Target, a bacterial 2Fe-2S ferredoxin-type domain-containing protein: MPSIEFEAVGLLSEKWAEVPEGGDLVDVCDQVLAAIPFSCRSASCGTCHIEILEGADLFEPPSEAEADLLDLLDGPPNSRLACQARVKAGPGFIRIRPVNAPLR

Starting binder, a nanobody (VHH): QVQLQESGGGLVQPGGSLRLSCAASGSGLIIYLMGWYRQAPGKQREQVATIGINGKTIYADSVKGRFTISRDNAKNTVYLQMNSLKPEDTAVYYCNAFGSYDYGYYFDSWGQGTQVTVSS

A model of the two together, with the target as the first chain:
Amino acid sequence: MPSIEFEAVGLLSEKWAEVPEGGDLVDVCDQVLAAIPFSCRSASCGTCHIEILEGADLFEPPSEAEADLLDLLDGPPNSRLACQARVKAGPGFIRIRPVNAPLR
Amino acid sequence: QVQLQESGGGLVQPGGSLRLSCAASGSGLIIYLMGWYRQAPGKQREQVATIGINGKTIYADSVKGRFTISRDNAKNTVYLQMNSLKPEDTAVYYCNAFGSYDYGYYFDSWGQGTQVTVSS
Repeated sequence: MPSIEFEAVGLLSEKWAEVPEGGDLVDVCDQVLAAIPFSCRSASCGTCHIEILEGADLFEPPSEAEADLLDLLDGPPNSRLACQARVKAGPGFIRIRPVNAPLR
Repeated sequence: QVQLQESGGGLVQPGGSLRLSCAASGSGLIIYLMGWYRQAPGKQREQVATIGINGKTIYADSVKGRFTISRDNAKNTVYLQMNSLKPEDTAVYYCNAFGSYDYGYYFDSWGQGTQVTVSS
């Protein structure tokens, strides 16, 4: 089952989750209060832009809308929009770093 | 704090053209995305066109070939050239800018909107 590490950012501590049946990453982030900011939640902004440091293959591929916006953002390798990303069920480990790290 | 100032809206006949402008002001800004959204009465706001810092663009299918988005990174300004306007293009057009301050905070800012009316 995938476990997920959300890296610490600034004053915000790292968070951990287990997602044995997979699911929408946005729901996981809300549940553990991960340090990933959200705004539109509809692939129309880059607020939730993340880098998948480990386990990128454990995500369902991005939709055309997500891929198009990511191309505009010109971010690091293995970029995703957390509001659009879905985690596959099964074993594995995922490590995530937010691209837009607020110090709120 | 980022502020967006829109201009260029107005009344135009079908087949006409308008050019919208939106300037972002603030200090220490890196603006990753700038774009235009529109909302007609009784409808949800929809993306019209978005342009990234690298110059790549996204357009709504309904405006492809008629609208052109461009940006001037030195001025933090985005433009929307709207040609071959149709009554269906009538809406309030909103400028949007997404980016970060140089100290790490993000922003997702909206303009106040400018009315575009296409009517004979």

The site combines a helical stretch of the target, D68 to L73, with loops around P37 to T47 and the C-terminal tail. Binder L33, T50 and I58 gather around target L72, and binder K56 forms a salt bridge with target D71. Framework Y37 hydrogen-bonds to the backbone of target S44, while CDR3 reaches across the loops to the tail. Numbering is sequential along each chain and follows no antibody scheme.

All structures and effects here are computed predictions, and real binding may differ. Each step makes substitutions in the binder and is compared with the running best.

Step 1 combines G52→R, T57→G and Y106→T, and the predicted effect is negative. The variant cannot be placed reliably on the target, so its contacts are unknown. Arginine may crowd target L72, which G52 only skims, as does T57. Threonine also lacks the ring that Y106 lays against target P37, T47 and P102. The individual effects cannot be separated.

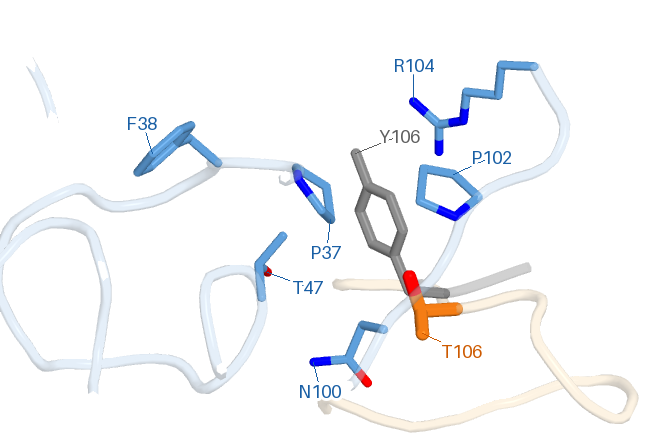
Y106→T laid onto the earlier design's pose near target P37, T47 and P102, with the old side chain gray, the new one orange and target residues blue. Throughout, dashed lines are the polar contacts of just the one model drawn; the discussion ignores those that don't recur across predictions.

Step 2 tries G104→I in CDR3, with a neutral predicted effect. Glycine grazes target A101, and the larger isoleucine merely brushes A101 and L103. Meanwhile binder I58 loses target L69 and binder Y106 loses target P102. The starting design remains the running best.

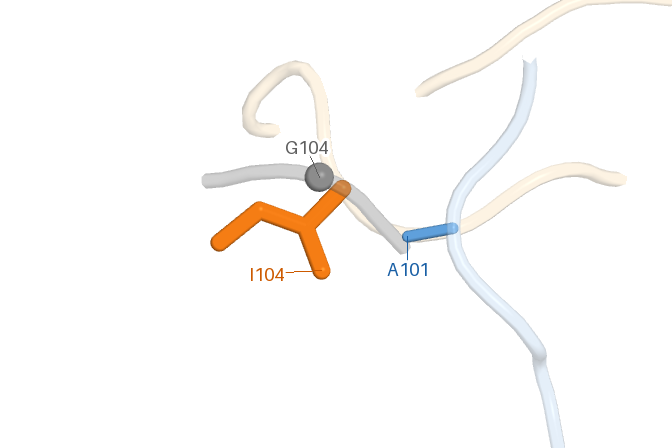
G104→I beside target A101.

In step 3, D108→Y has a positive predicted effect. The CDR3 aspartate hydrogen-bonds to target S39. Tyrosine gives up that bond but lies against S39, C40 and C45, and binder F98 also reaches C45, although Y106 loses target P102. A broad ring seems to suit this cysteine-bearing loop better than a small charged group. Y108 is carried forward.

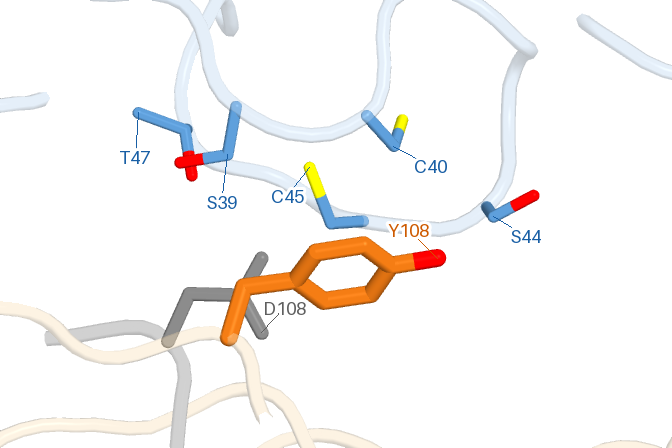
D108→Y with target S39, C40 and C45.

Step 4 pairs L33→I with Y106→R, for a negative predicted effect. In CDR1, leucine touches target C45, L69, L72 and L73, whereas isoleucine keeps only L69 and L73. Arginine adds a hydrogen bond to target N100, but binder I58 slips off L69. Branching nearer the backbone may fit the hydrophobic patch less well, though the arginine could also be responsible.

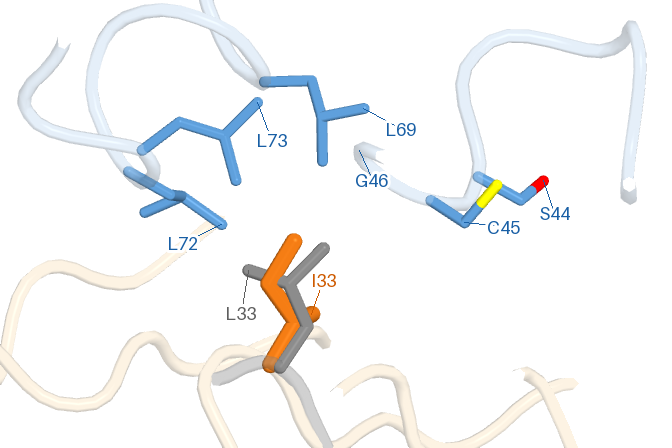
L33→I among target C45, L69, L72 and L73.

For step 5, Y32→K with S100→N, the predicted effect is positive. Neither old residue has a lasting contact with the target. The CDR1 lysine comes just within reach of target V99 and N100, and the new binder N100 hydrogen-bonds to target N100. Binder F98 loses C45 and Y108 loses C40. The bond between the asparagines is a plausible gain, but neither substitution is tested alone. Both join the running best.

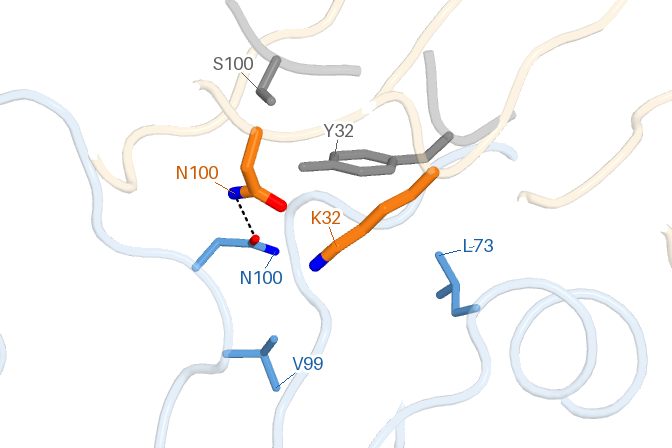
Y32→K and S100→N near target L73, V99 and N100.

Step 6 makes I30→T, and the predicted effect is neutral. Neither side chain at this CDR1 position engages the target, which probably explains why a more polar residue is tolerated. It is not kept.

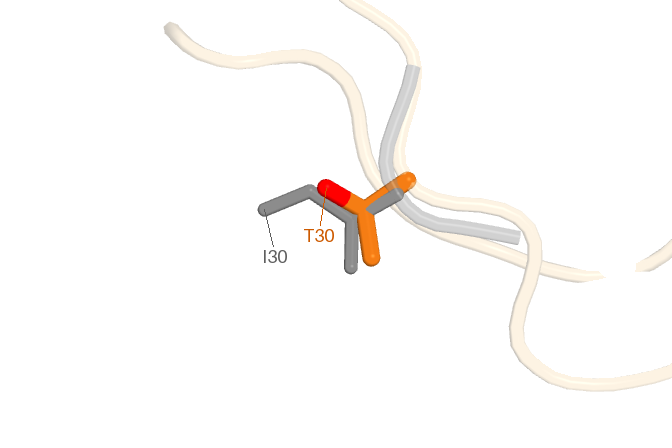
I30→T, with no target residue close enough to be drawn.

I53→F, in step 7, is also predicted to be neutral. The CDR2 isoleucine sits at the edge of target L72, and phenylalanine finds no stable contact. The bond between binder N100 and target N100 disappears without an evident cost, so it may not be essential. The running best is unchanged.

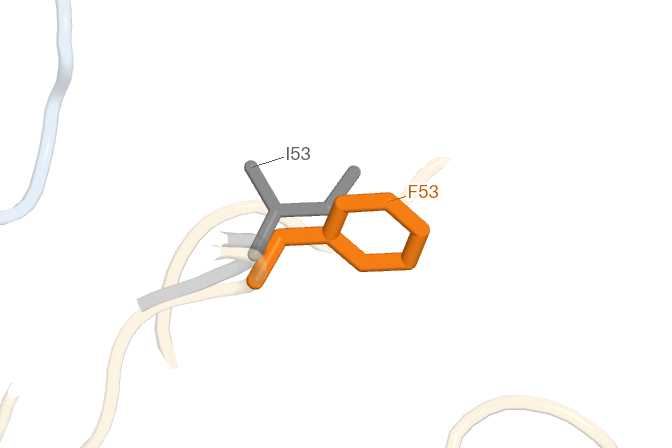
I53→F, shown without target residues because none is near enough.

Step 8 shortens a CDR2 side chain with I58→V, and the predicted effect is negative. Isoleucine spans target D68, L69 and L72, while valine misses L69. Binder K56 also loses L72, and the bond between the asparagines goes. Renewed contacts of F98 with C45 and Y108 with C40 do not compensate. Isoleucine's extra carbon apparently helps fill the space against the helix.

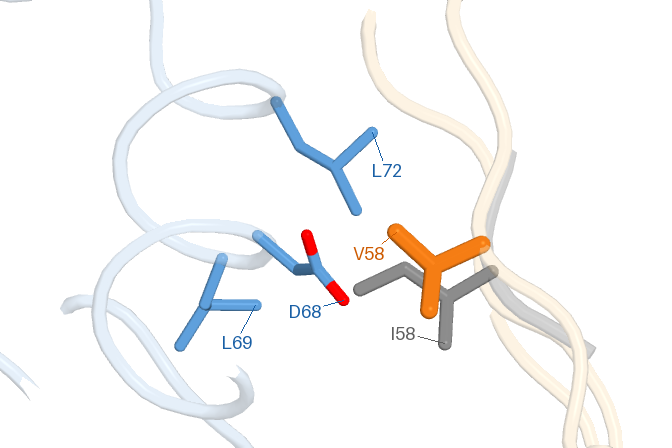
I58→V against target D68, L69 and L72.

Step 9 brings together N54→W, T57→Y and F98→N, with a negative predicted effect. Tryptophan trades the hydrogen bond from binder N54 to the backbone of target D71 for contact and a hydrogen bond with target D74. Position 57 stays marginal. The F98 ring rests on target G46, T47 and L73, whereas asparagine only grazes C45 and G46. Binder Y106 gains hydrogen bonds to T47 and A101 but leaves P37, and binder N100 loses its bond. Removing the ring at 98 is a likely cause, though it is not isolated.

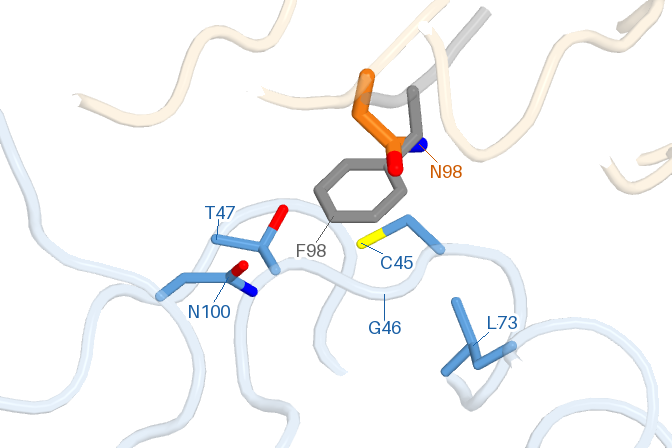
F98→N near target C45, G46, T47 and L73.

Step 10 alters CDR2 with I51→V, G52→I and N54→F, and the predicted effect is strongly negative. No dependable binding arrangement emerges. Beforehand, I51 and G52 lie at the fringe of target L72, and N54 bonds to the backbone of target D71, which phenylalanine's side chain cannot do. As in step 1, replacing G52 accompanies an uncertain complex, suggesting little room there, but both variants carry other substitutions.

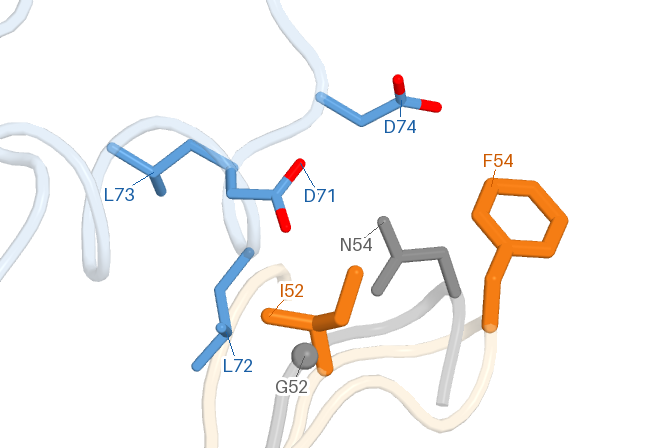
N54→F and G52→I laid onto the earlier design's pose, with target D71, L72, L73 and D74.

In step 11, I30→T and G104→I together have a negative predicted effect. Neither position holds a contact with the target before or after. Binder Y105 gains target R104, and I58 loses L69. Each substitution was neutral alone, G104→I in an earlier background, and the contacts offer no clear explanation for the decline.

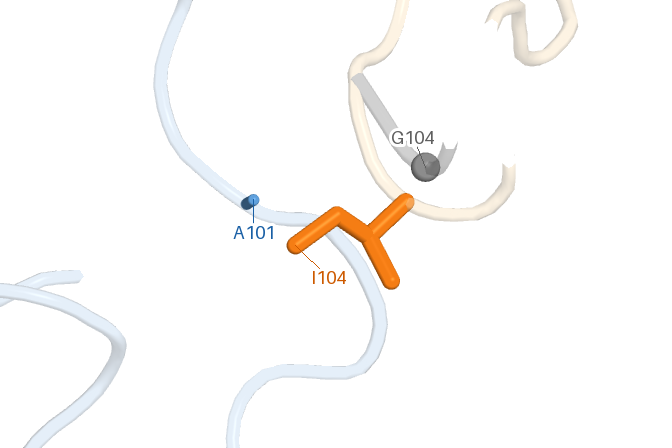
G104→I near target A101.

The predicted effect of step 12, L33→F with Y105→G, is negative. Phenylalanine reaches the same target residues as leucine, but glycine gives up the ring that Y105 rests on target P102 and L103. Binder Y37 loses its bond to the backbone of S44, which Y108 takes up while leaving S39, and I58 loses L69. The bulkier residue at 33 may displace its neighbours, or the missing tyrosine may loosen the hold on the tail.

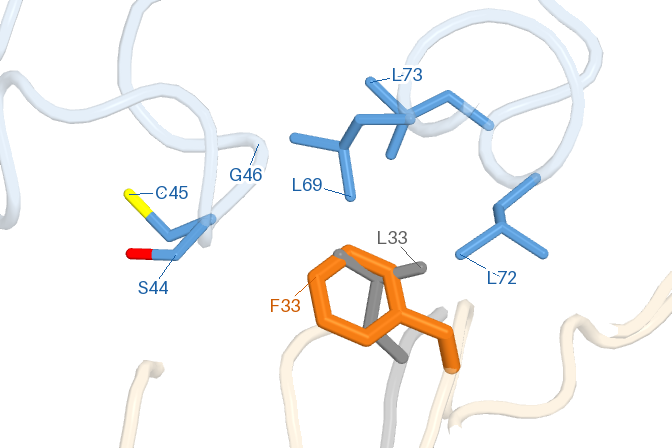
L33→F with target C45, L69, L72 and L73.

Step 13 combines I30→T, Y103→T and G104→I, and here the predicted effect is positive. Positions 30 and 103 remain out of contact, but I104 now sits against target A101 and forms a backbone-to-backbone hydrogen bond with it. Binder Y106 does likewise, and Y101 meets target L103. Binder N54 loses its bond to the D71 backbone. Only Y103→T distinguishes this variant from step 11, so it makes the difference in this background, perhaps by letting CDR3 settle along the tail. All three substitutions are carried forward.

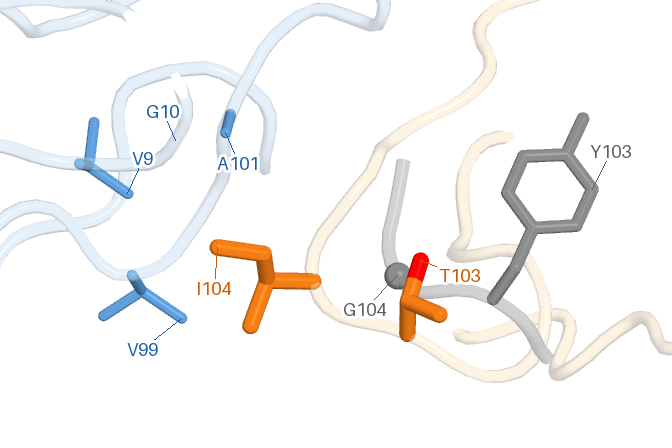
G104→I and Y103→T near target V9, G10, V99 and A101.

Step 14, N54→L, gives a neutral predicted effect. In the running best, this asparagine hydrogen-bonds to target D74. Leucine touches the same residue without the bond, which suggests that polar pairing is optional here. N54 stays.

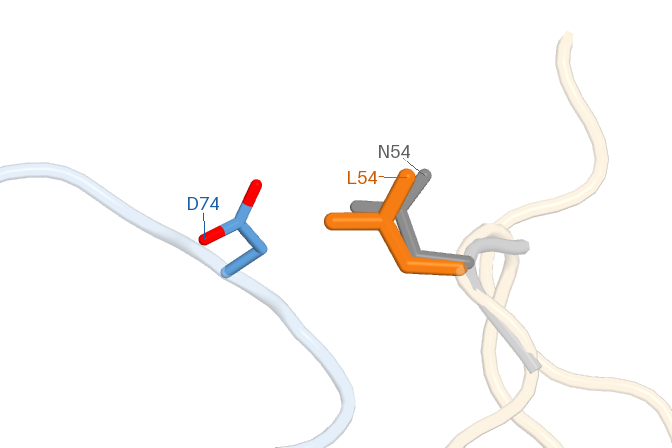
N54→L beside target D74.

For step 15, F98→A, Y101→L and Y108→T, the predicted effect is strongly negative. Alanine loses target G46, T47 and L73 and hardly reaches C45. Threonine keeps C45 but loses S39, while leucine preserves the contact with target L103. Binder Y37 loses its S44 bond, I58 leaves L69 and Y106 leaves P37. New contacts of K32 with L73, and of N54 and Y106 with the target backbone, fall short. Removing the rings at 98 and 108 probably leaves the cysteine-bearing loop poorly covered.

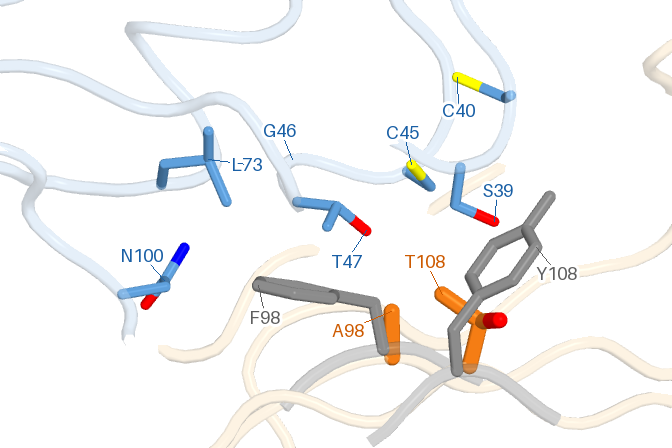
Y108→T and F98→A around target S39, C45, G46, T47 and L73.

Step 16 makes N54→H, F98→D and Y105→Q, with a strongly negative predicted effect. Histidine loses the bond to target D74, and glutamine abandons the contacts of Y105 with target A101, P102 and L103. Aspartate touches C45 and bonds to the backbone of G46, but loses T47 and L73. Binder Y106 gains a bond to the backbone of target N100 and Y108 gains C40, while the Y37 and binder N100 bonds and the contact of I58 with L69 disappear. A charge in place of the partly enclosed ring at 98 is plausibly costly, though the other substitutions may contribute.

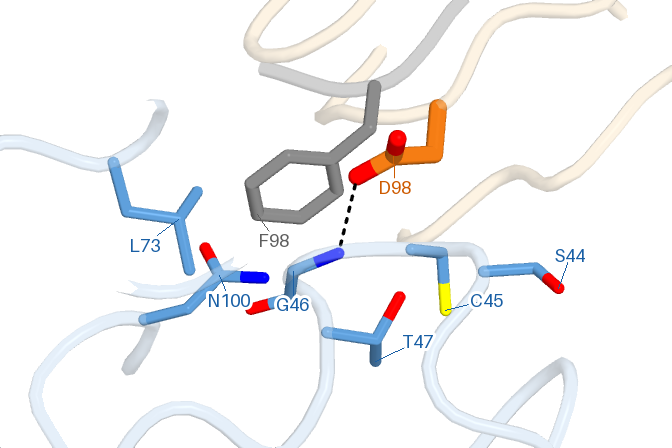
F98→D near target C45, G46, T47 and L73.

The best design overall comes from step 13 and carries I30→T, Y32→K, S100→N, Y103→T, G104→I and D108→Y. It is predicted to be far better than the start, with moderate confidence in the modelled interface.

Final sequence: QVQLQESGGGLVQPGGSLRLSCAASGSGLTIKLMGWYRQAPGKQREQVATIGINGKTIYADSVKGRFTISRDNAKNTVYLQMNSLKPEDTAVYYCNAFGNYDTIYYFYSWGQGTQVTVSS

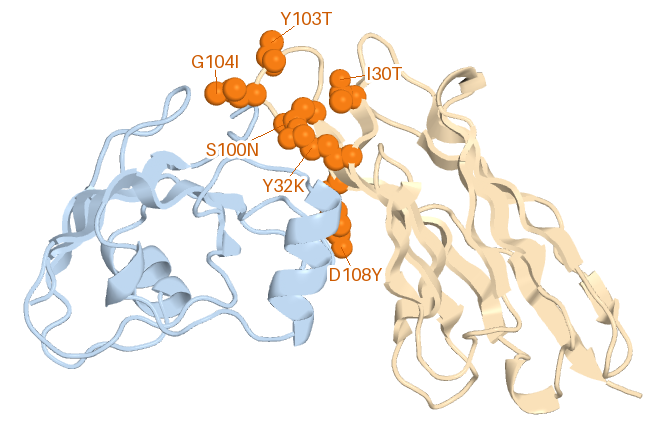
The whole final complex, with the target pale blue, the binder pale orange and side chains that differ from the start as orange spheres.

The predictions favor hydrophobic cover for target L69, L72 and L73, supplied by binder L33 and I58, with the K56 salt bridge to D71 alongside. On the cysteine-bearing loop they favor aromatic residues: F98 against G46 and T47, Y108 against S39 and C45, and Y37 bonding to the backbone of S44. Along the target's tail, they favor Y101, Y105 and Y106, with the backbones of I104 and Y106 bonding to A101. Isoleucine at 104 appears in an improved design only alongside T103. Binder K32 and N100 are favored as a pair, while positions 30, 53 and 54 tolerate the single substitutions tried.

The predictions argue against shortening I58 and, less directly, against small or polar replacements for F98, Y105 and Y106, changes to L33, and bulk at G52. These less direct cautions all come from combined substitutions. Extra hydrogen bonds do not rescue the variants that give up close hydrophobic and aromatic contact.